Mutations at the interface of a nanobody and an actinomycete RidA family protein

The nanobody covers a largely helical surface of its target, a RidA family protein from Actinomycetes, where nonpolar side chains lie among charged ones and adjoining loops. All structures and binding outcomes described here are computational predictions, not experimental measurements.

Target sequence: MNRFQQPEGLPPANGYSHVVSFSGTLVAVSGQIPMDANGQVVGADDPAEQIRQVFRNLGVALSAAGSDFTRIVKLTIYLTDMDDLSVFRKVRDEYLDPAAPPASSLIQVKGLVNPLFRVEIDALAVI

Starting nanobody sequence: DVQLQASGGGSVQAGGSLRLSCVASQNTSSFDLVGWYRQVPGSQRERVALIFLDVINYAGSVEGRFTISRDNAKNSIYLQMNNLKPEDSAVYYCRATYRGLYWGQGTQVTVSS

Predicted structure:
Amino acid sequence: MNRFQQPEGLPPANGYSHVVSFSGTLVAVSGQIPMDANGQVVGADDPAEQIRQVFRNLGVALSAAGSDFTRIVKLTIYLTDMDDLSVFRKVRDEYLDPAAPPASSLIQVKGLVNPLFRVEIDALAVI
Amino acid sequence: DVQLQASGGGSVQAGGSLRLSCVASQNTSSFDLVGWYRQVPGSQRERVALIFLDVINYAGSVEGRFTISRDNAKNSIYLQMNNLKPEDSAVYYCRATYRGLYWGQGTQVTVSS
Repeated sequence: MNRFQQPEGLPPANGYSHVVSFSGTLVAVSGQIPMDANGQVVGADDPAEQIRQVFRNLGVALSAAGSDFTRIVKLTIYLTDMDDLSVFRKVRDEYLDPAAPPASSLIQVKGLVNPLFRVEIDALAVI
Repeated sequence: DVQLQASGGGSVQAGGSLRLSCVASQNTSSFDLVGWYRQVPGSQRERVALIFLDVINYAGSVEGRFTISRDNAKNSIYLQMNNLKPEDSAVYYCRATYRGLYWGQGTQVTVSS
């Protein structure tokens, strides 16, 4: 896996790599939502806790496939409120290494499956 | 706030062993992620070993030689380093994720050929 964080000719990246090249077994992780293993919503009024729970769920899913946080190639982040961007970046750095960030798309959406959800994240990774 | 105190570094000949310890200021059973990183001057910190919710992952360069463990009764995280090589020489840092990211102070490991 090779990370091209700031290739010449691209605008400044903030907390992601512009390009990641990889080989091996691809792992696709379904969009994770701020629910615990018992199906309970976590952090209904707390965006930071929602994002932490989503990262915990990503970690569990990756581990089931023999992968981990360091093997993430790309994240896609869906936020319902862009005021959560700074807290997303803070929590991301609690789980990921800022010196080796994945590729990233971050998108505001009108809503998620449950109106209590402020965040959903899917991932591509390798073993 | 979590405070982490790392110790157990030192000098050893190639093929030798060291055990690093990291004591947390609170119960480690609630931590989402614990682990060890290392850094050589002029390079970025690199992952050595991580525990995420009881799943353990090692860097390829240390797999089979290093063992990470956690003793929640002692609020401690350990790194047993066997069959040490000169390329393992670095400052070793423990880290924890628990409602924030926390790093311990570095402990120097020096492996002479």

Numbering is sequential along each chain, with no antibody scheme applied. Mutations always refer to the binder, and each design is made from, and compared with, the best design so far.

D32W/T97R is strongly disfavored by the calculation. Binder D32, in CDR1, originally forms a salt bridge with target R56 and a hydrogen bond to target Y95, while T97, in CDR3, bonds to the target's E94 backbone. Tryptophan cannot supply that salt bridge, and both replacements are bulky, but the variant has no reliable pose to show which matters.

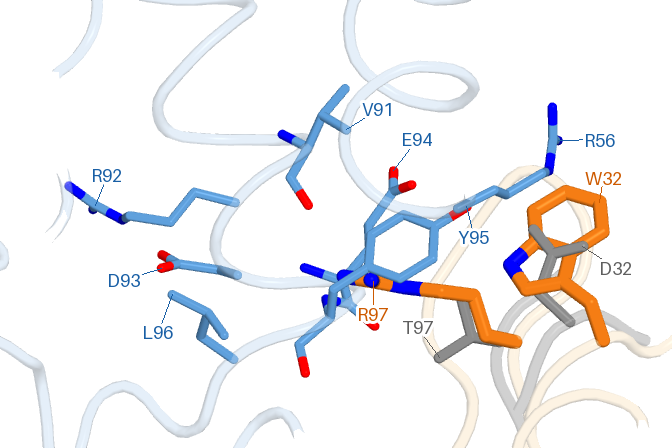
D32W/T97R overlaid on the earlier pose near target R56, E94 and Y95, with old side chains gray, new ones orange and target residues blue. Only one of the repeated predictions is pictured each time, with dashes for its possible hydrogen bonds; the description keeps to bonds found in a majority of the models.

With L33R, predicted affinity falls sharply. The CDR1 leucine lies against target F69, and a long, charged replacement may suit this nonpolar spot poorly. The complex cannot be modelled with confidence.

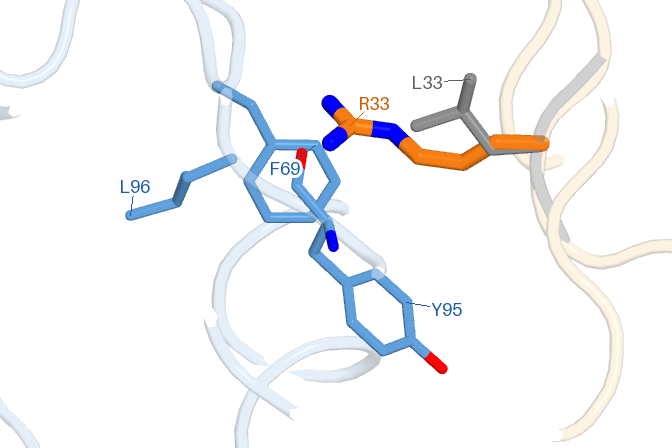
L33R overlaid on the earlier pose beside target F69, Y95 and L96.

V55R is computed to be favorable. The CDR2 valine contacts only target S63. Arginine keeps that contact and reaches the neighboring target loop, hydrogen bonding to the backbone of G66 and S67 and pairing with D68. Its length and charge probably explain the gain, and V55R is carried forward.

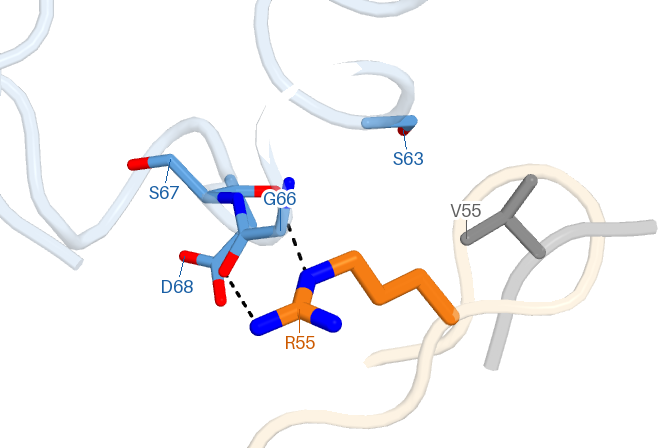
V55R with target S63, G66, S67 and D68.

R55L/L101N scores far below the V55R design. Leucine cannot make the arginine's polar bonds to the loop, and asparagine replaces a nonpolar CDR3 side chain that rests on target E94. Either change could contribute, and the variant's placement is uncertain.

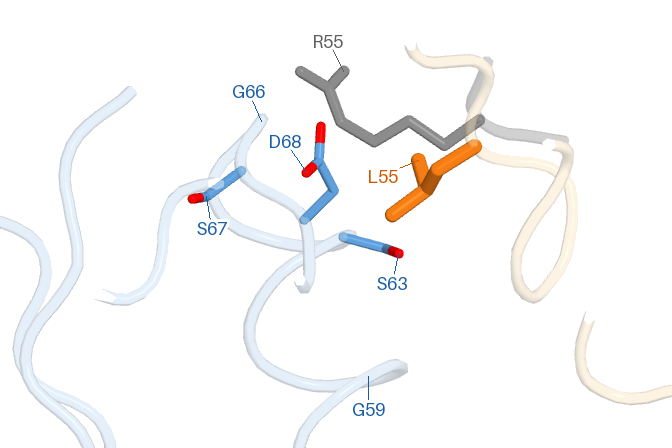
R55L overlaid on the earlier pose near target S63, G66, S67 and D68.

Predicted affinity rises with L33G/N57S. Glycine gives up the leucine's contact with target F69, while the CDR2 serine loses the asparagine's hydrogen bonds to target D68 and T70 and only grazes S63. The binder shifts: framework Y37 takes over from R47 against target T70, and R47 meets target D68 and bonds to the G66 backbone. Binder R95 and T97 lose their bonds to the target's E94 backbone, and binder R55 now lies along target S63 and A64. The smaller side chains may allow a better overall fit, though their effects cannot be separated. Both are retained.

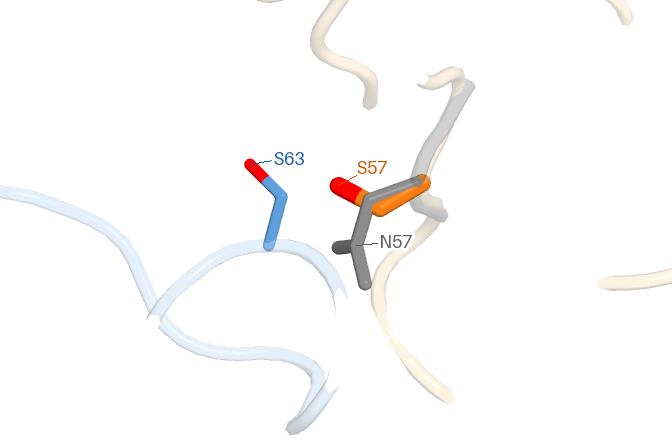
N57S near target S63, with the old binder overlaid on the new pose.

F52E/T97L is computed to be highly unfavorable and yields no dependable pose. Binder F52, in CDR2, sits against target R56, G59, V60 and F69, and binder T97 against target Y95. Replacing the ring with a carboxylate on this mostly nonpolar patch is a plausible cause, although the leucine may contribute.

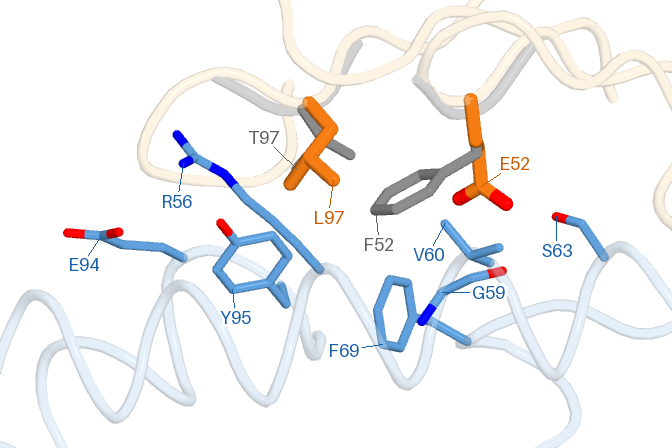
F52E/T97L overlaid on the earlier pose near target R56, V60, F69 and Y95.

The calculation also heavily disfavors F52Y/R99Q. Tyrosine adds a hydroxyl to the ring on that patch, and glutamine removes the charge by which R99, in CDR3, pairs with target E49. Without a trustworthy model of the complex, neither can be singled out.

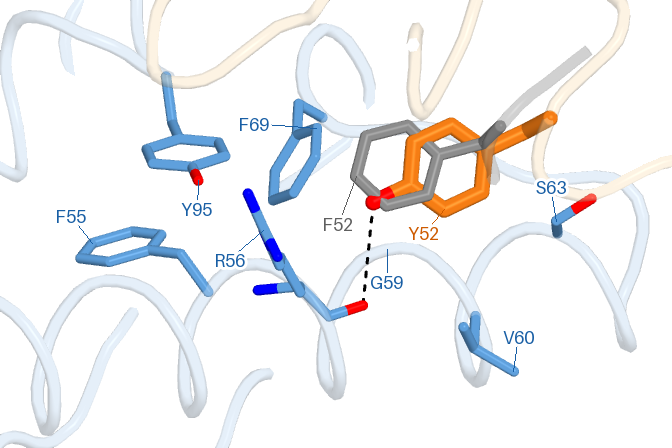
F52Y with target R56, G59, V60 and F69.

R55Y/T97L scores below the best design so far. Tyrosine keeps the arginine's contacts with target S63 and A64 and adds V60. Leucine contacts target F69 in place of Y95, and binder L101 leaves target E94. Disturbed CDR3 packing or the lost positive charge may outweigh the added contact.

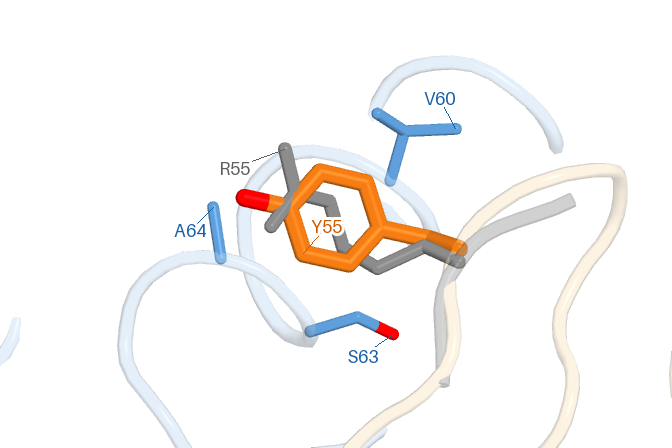
R55Y with target V60, S63 and A64.

For L50Y/R55N, predicted affinity falls. Binder L50, in CDR2, only brushes target D68, and tyrosine finds no stable partner. Asparagine trades the arginine's packing along target S63 and A64 for a backbone hydrogen bond with S63, which may be too little compensation.

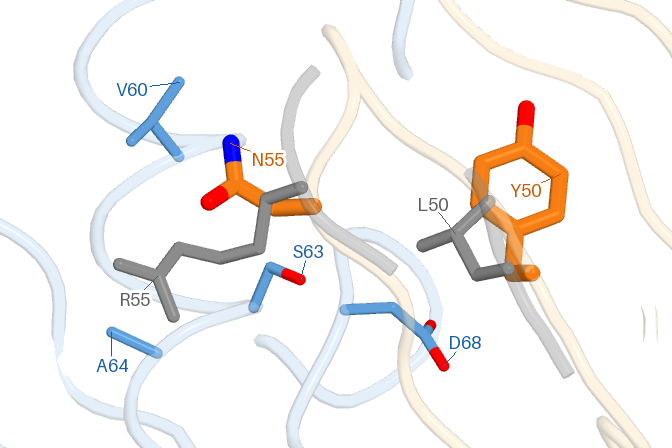
L50Y/R55N with target V60, S63, A64 and D68.

F52L/R95V is disfavored by a wide margin in the calculation. Leucine keeps target F69 and gains Y95 but abandons R56, G59 and V60. In CDR3, valine loses the arginine's faint contacts with target T70 and Y95. The binder moves, and although new contacts form elsewhere, its Y37 and R47 let go of target T70, G66 and D68.

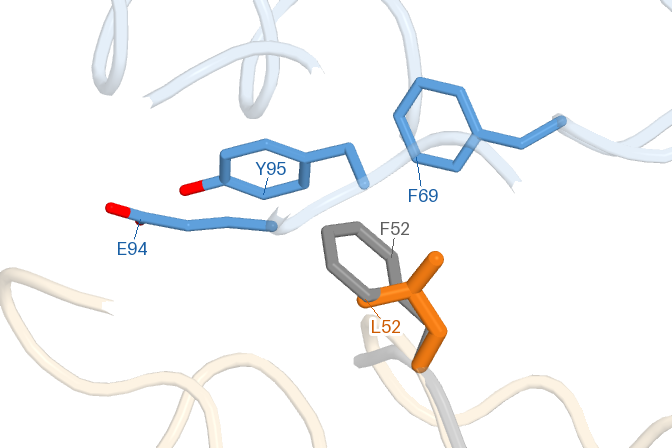
F52L near target F69, E94 and Y95, with the old binder overlaid on the new pose.

F52L alone also scores below the best design so far, though less severely. Leucine again settles on target F69 and Y95, and the shifted binder loses the same framework contacts. The phenyl ring thus appears to hold the pose in a way that a smaller nonpolar group cannot. The comparison also suggests that R95V carries a cost of its own.

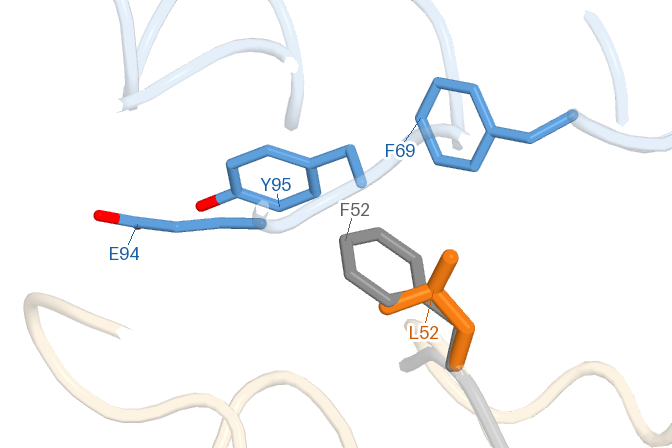
The single mutation F52L near target F69, E94 and Y95, with the old binder overlaid on the new pose.

F52Y/G100I brings a steep fall in predicted affinity. The hydroxyl is again added to the ring beside target V60 and F69, and a branched side chain replaces a CDR3 glycine that skims target E94. No convincing pose emerges. Both F52Y designs fare badly, but each has a second mutation, so the tyrosine's role remains uncertain.

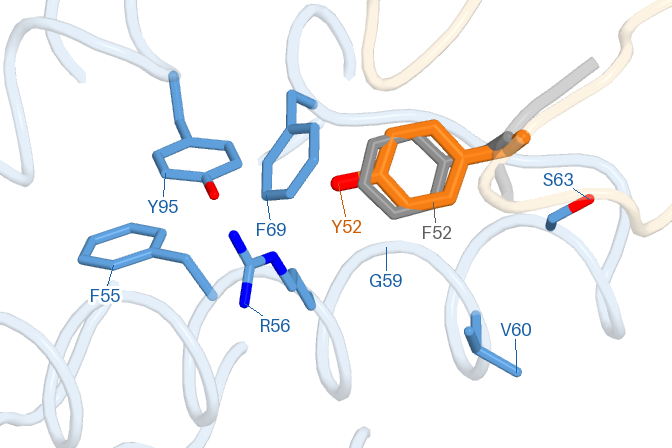
F52Y among target F55, R56, V60, F69 and Y95.

G100H is computed to be unfavorable. Histidine, like glycine, makes only marginal contact with target E94, so the contacts do not explain the result. The loop may need glycine's backbone freedom.

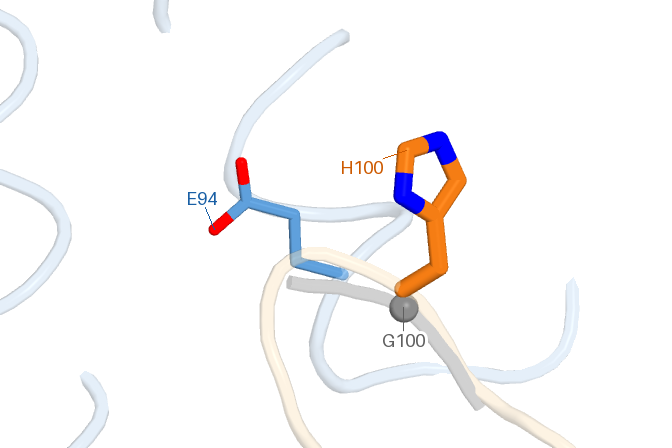
G100H beside target E94.

T97I/Y98F is favored by the calculation. Isoleucine rests on target Y95 as threonine does, while neither aromatic residue at binder position 98 makes lasting contact with the target. Both CDR3 mutations remove a hydroxyl, and isoleucine may suit the target's ring better, but the unchanged contacts leave the cause open. The pair joins L33G, V55R and N57S in the best design so far.

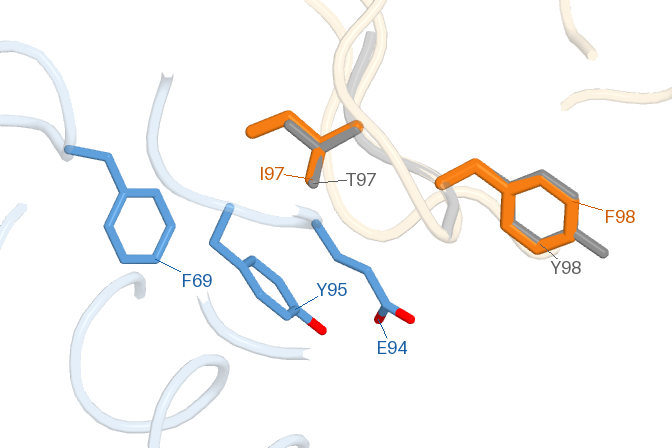
T97I/Y98F with target F69, E94 and Y95.

R55F/R99D scores below this updated design. Phenylalanine preserves the contacts with target S63 and A64. Aspartate loses the salt bridge to target E49 and the packing on target R52, and only grazes E94. The reversal ends a close approach of like charges at target R52, but losing the bridge and adding an acid near two glutamates may cost more.

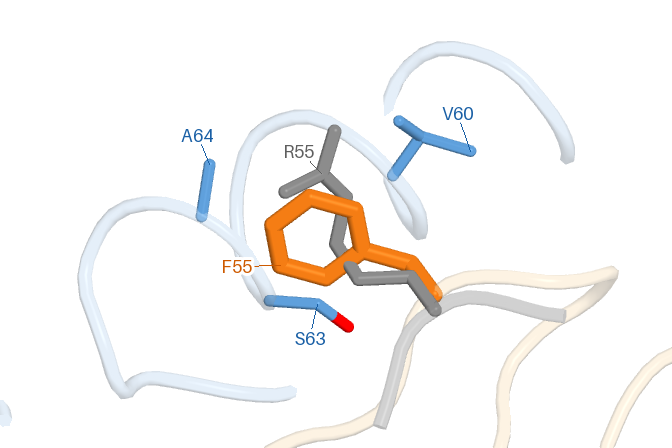
R55F with target V60, S63 and A64.

Predicted affinity falls markedly with L50F/L53D. Phenylalanine loses the leucine's light contacts with target S63 and D68. Binder L53, in CDR2, lies against target R56 and V60, whereas aspartate keeps only V60, a poor partner for a charge. Binder Y37 also parts from target T70, so the loss may extend beyond the mutated positions.

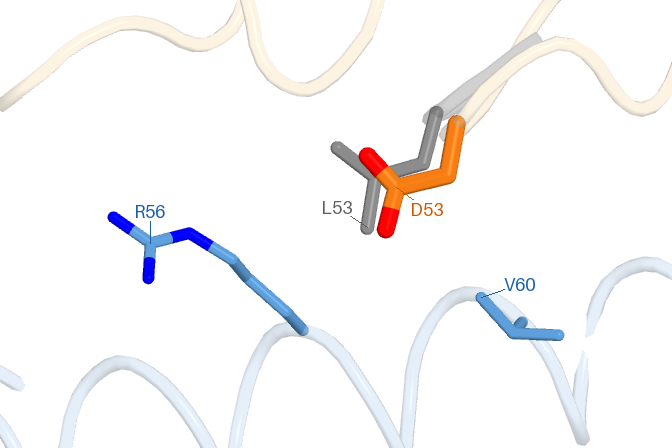
L53D with target R56 and V60.

F52E/L101F is computed to be very unfavorable, and its binding mode is unresolved. Glutamate again replaces the ring on the nonpolar patch. Binder L101 by now lies along target E94, Y95, L96 and D97, where a rigid ring may fit less well.

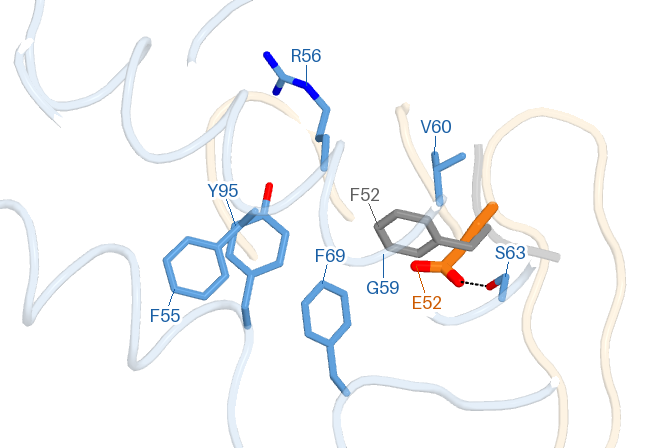
F52E with target R56, G59, V60 and F69.

R99G/L101P scores far below the best design so far. Glycine forfeits the salt bridge to target E49 and the packing on target R52, and scarcely reaches E94. Proline keeps target L96 and D97 but loses E94 and Y95. Binder R55 also moves from target S63 and A64 to V60. Together, the mutations probably loosen the hold of CDR3.

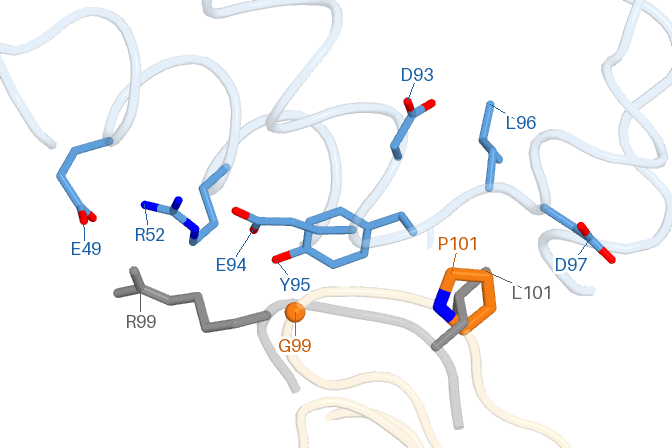
R99G/L101P with target E49, R52 and the stretch from D93 to D97.

The best design overall is L33G/V55R/N57S/T97I/Y98F, which has a confidently modelled interface and is computed to be far more favorable than the starting nanobody.

Final sequence: DVQLQASGGGSVQAGGSLRLSCVASQNTSSFDGVGWYRQVPGSQRERVALIFLDRISYAGSVEGRFTISRDNAKNSIYLQMNNLKPEDSAVYYCRAIFRGLYWGQGTQVTVSS

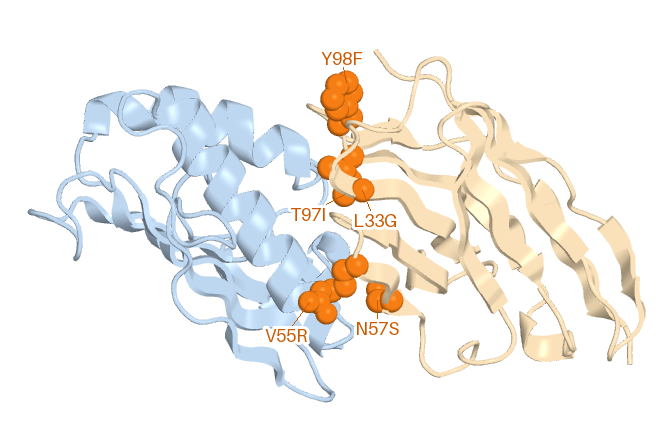
The final complex, with the target pale blue, the binder pale orange and side chains that differ from the start as orange spheres.

Against this target, the predictions favor nonpolar packing bordered by complementary charges. Phenylalanine at binder position 52 covers target R56, G59, V60 and F69, supported by L53, while binder I97 and L101 cover target Y95 and its neighbors. Around them, binder D32 pairs with target R56, R99 with target E49, and framework R47 with target D68, which also hydrogen bonds to binder Y37. Arginine is the preferred residue tried at binder position 55, and small residues at 33 and 57, tested together, accompany a pose that engages the framework.

The predictions argue most directly against arginine at binder position 33, leucine at 52 and histidine in place of G100, each tested alone. With less certainty, because the mutations come in pairs, they also discourage acids at binder positions 52 and 53, tyrosine at 52, aromatic residues at 50, and the loss of D32, R95, R99 or L101.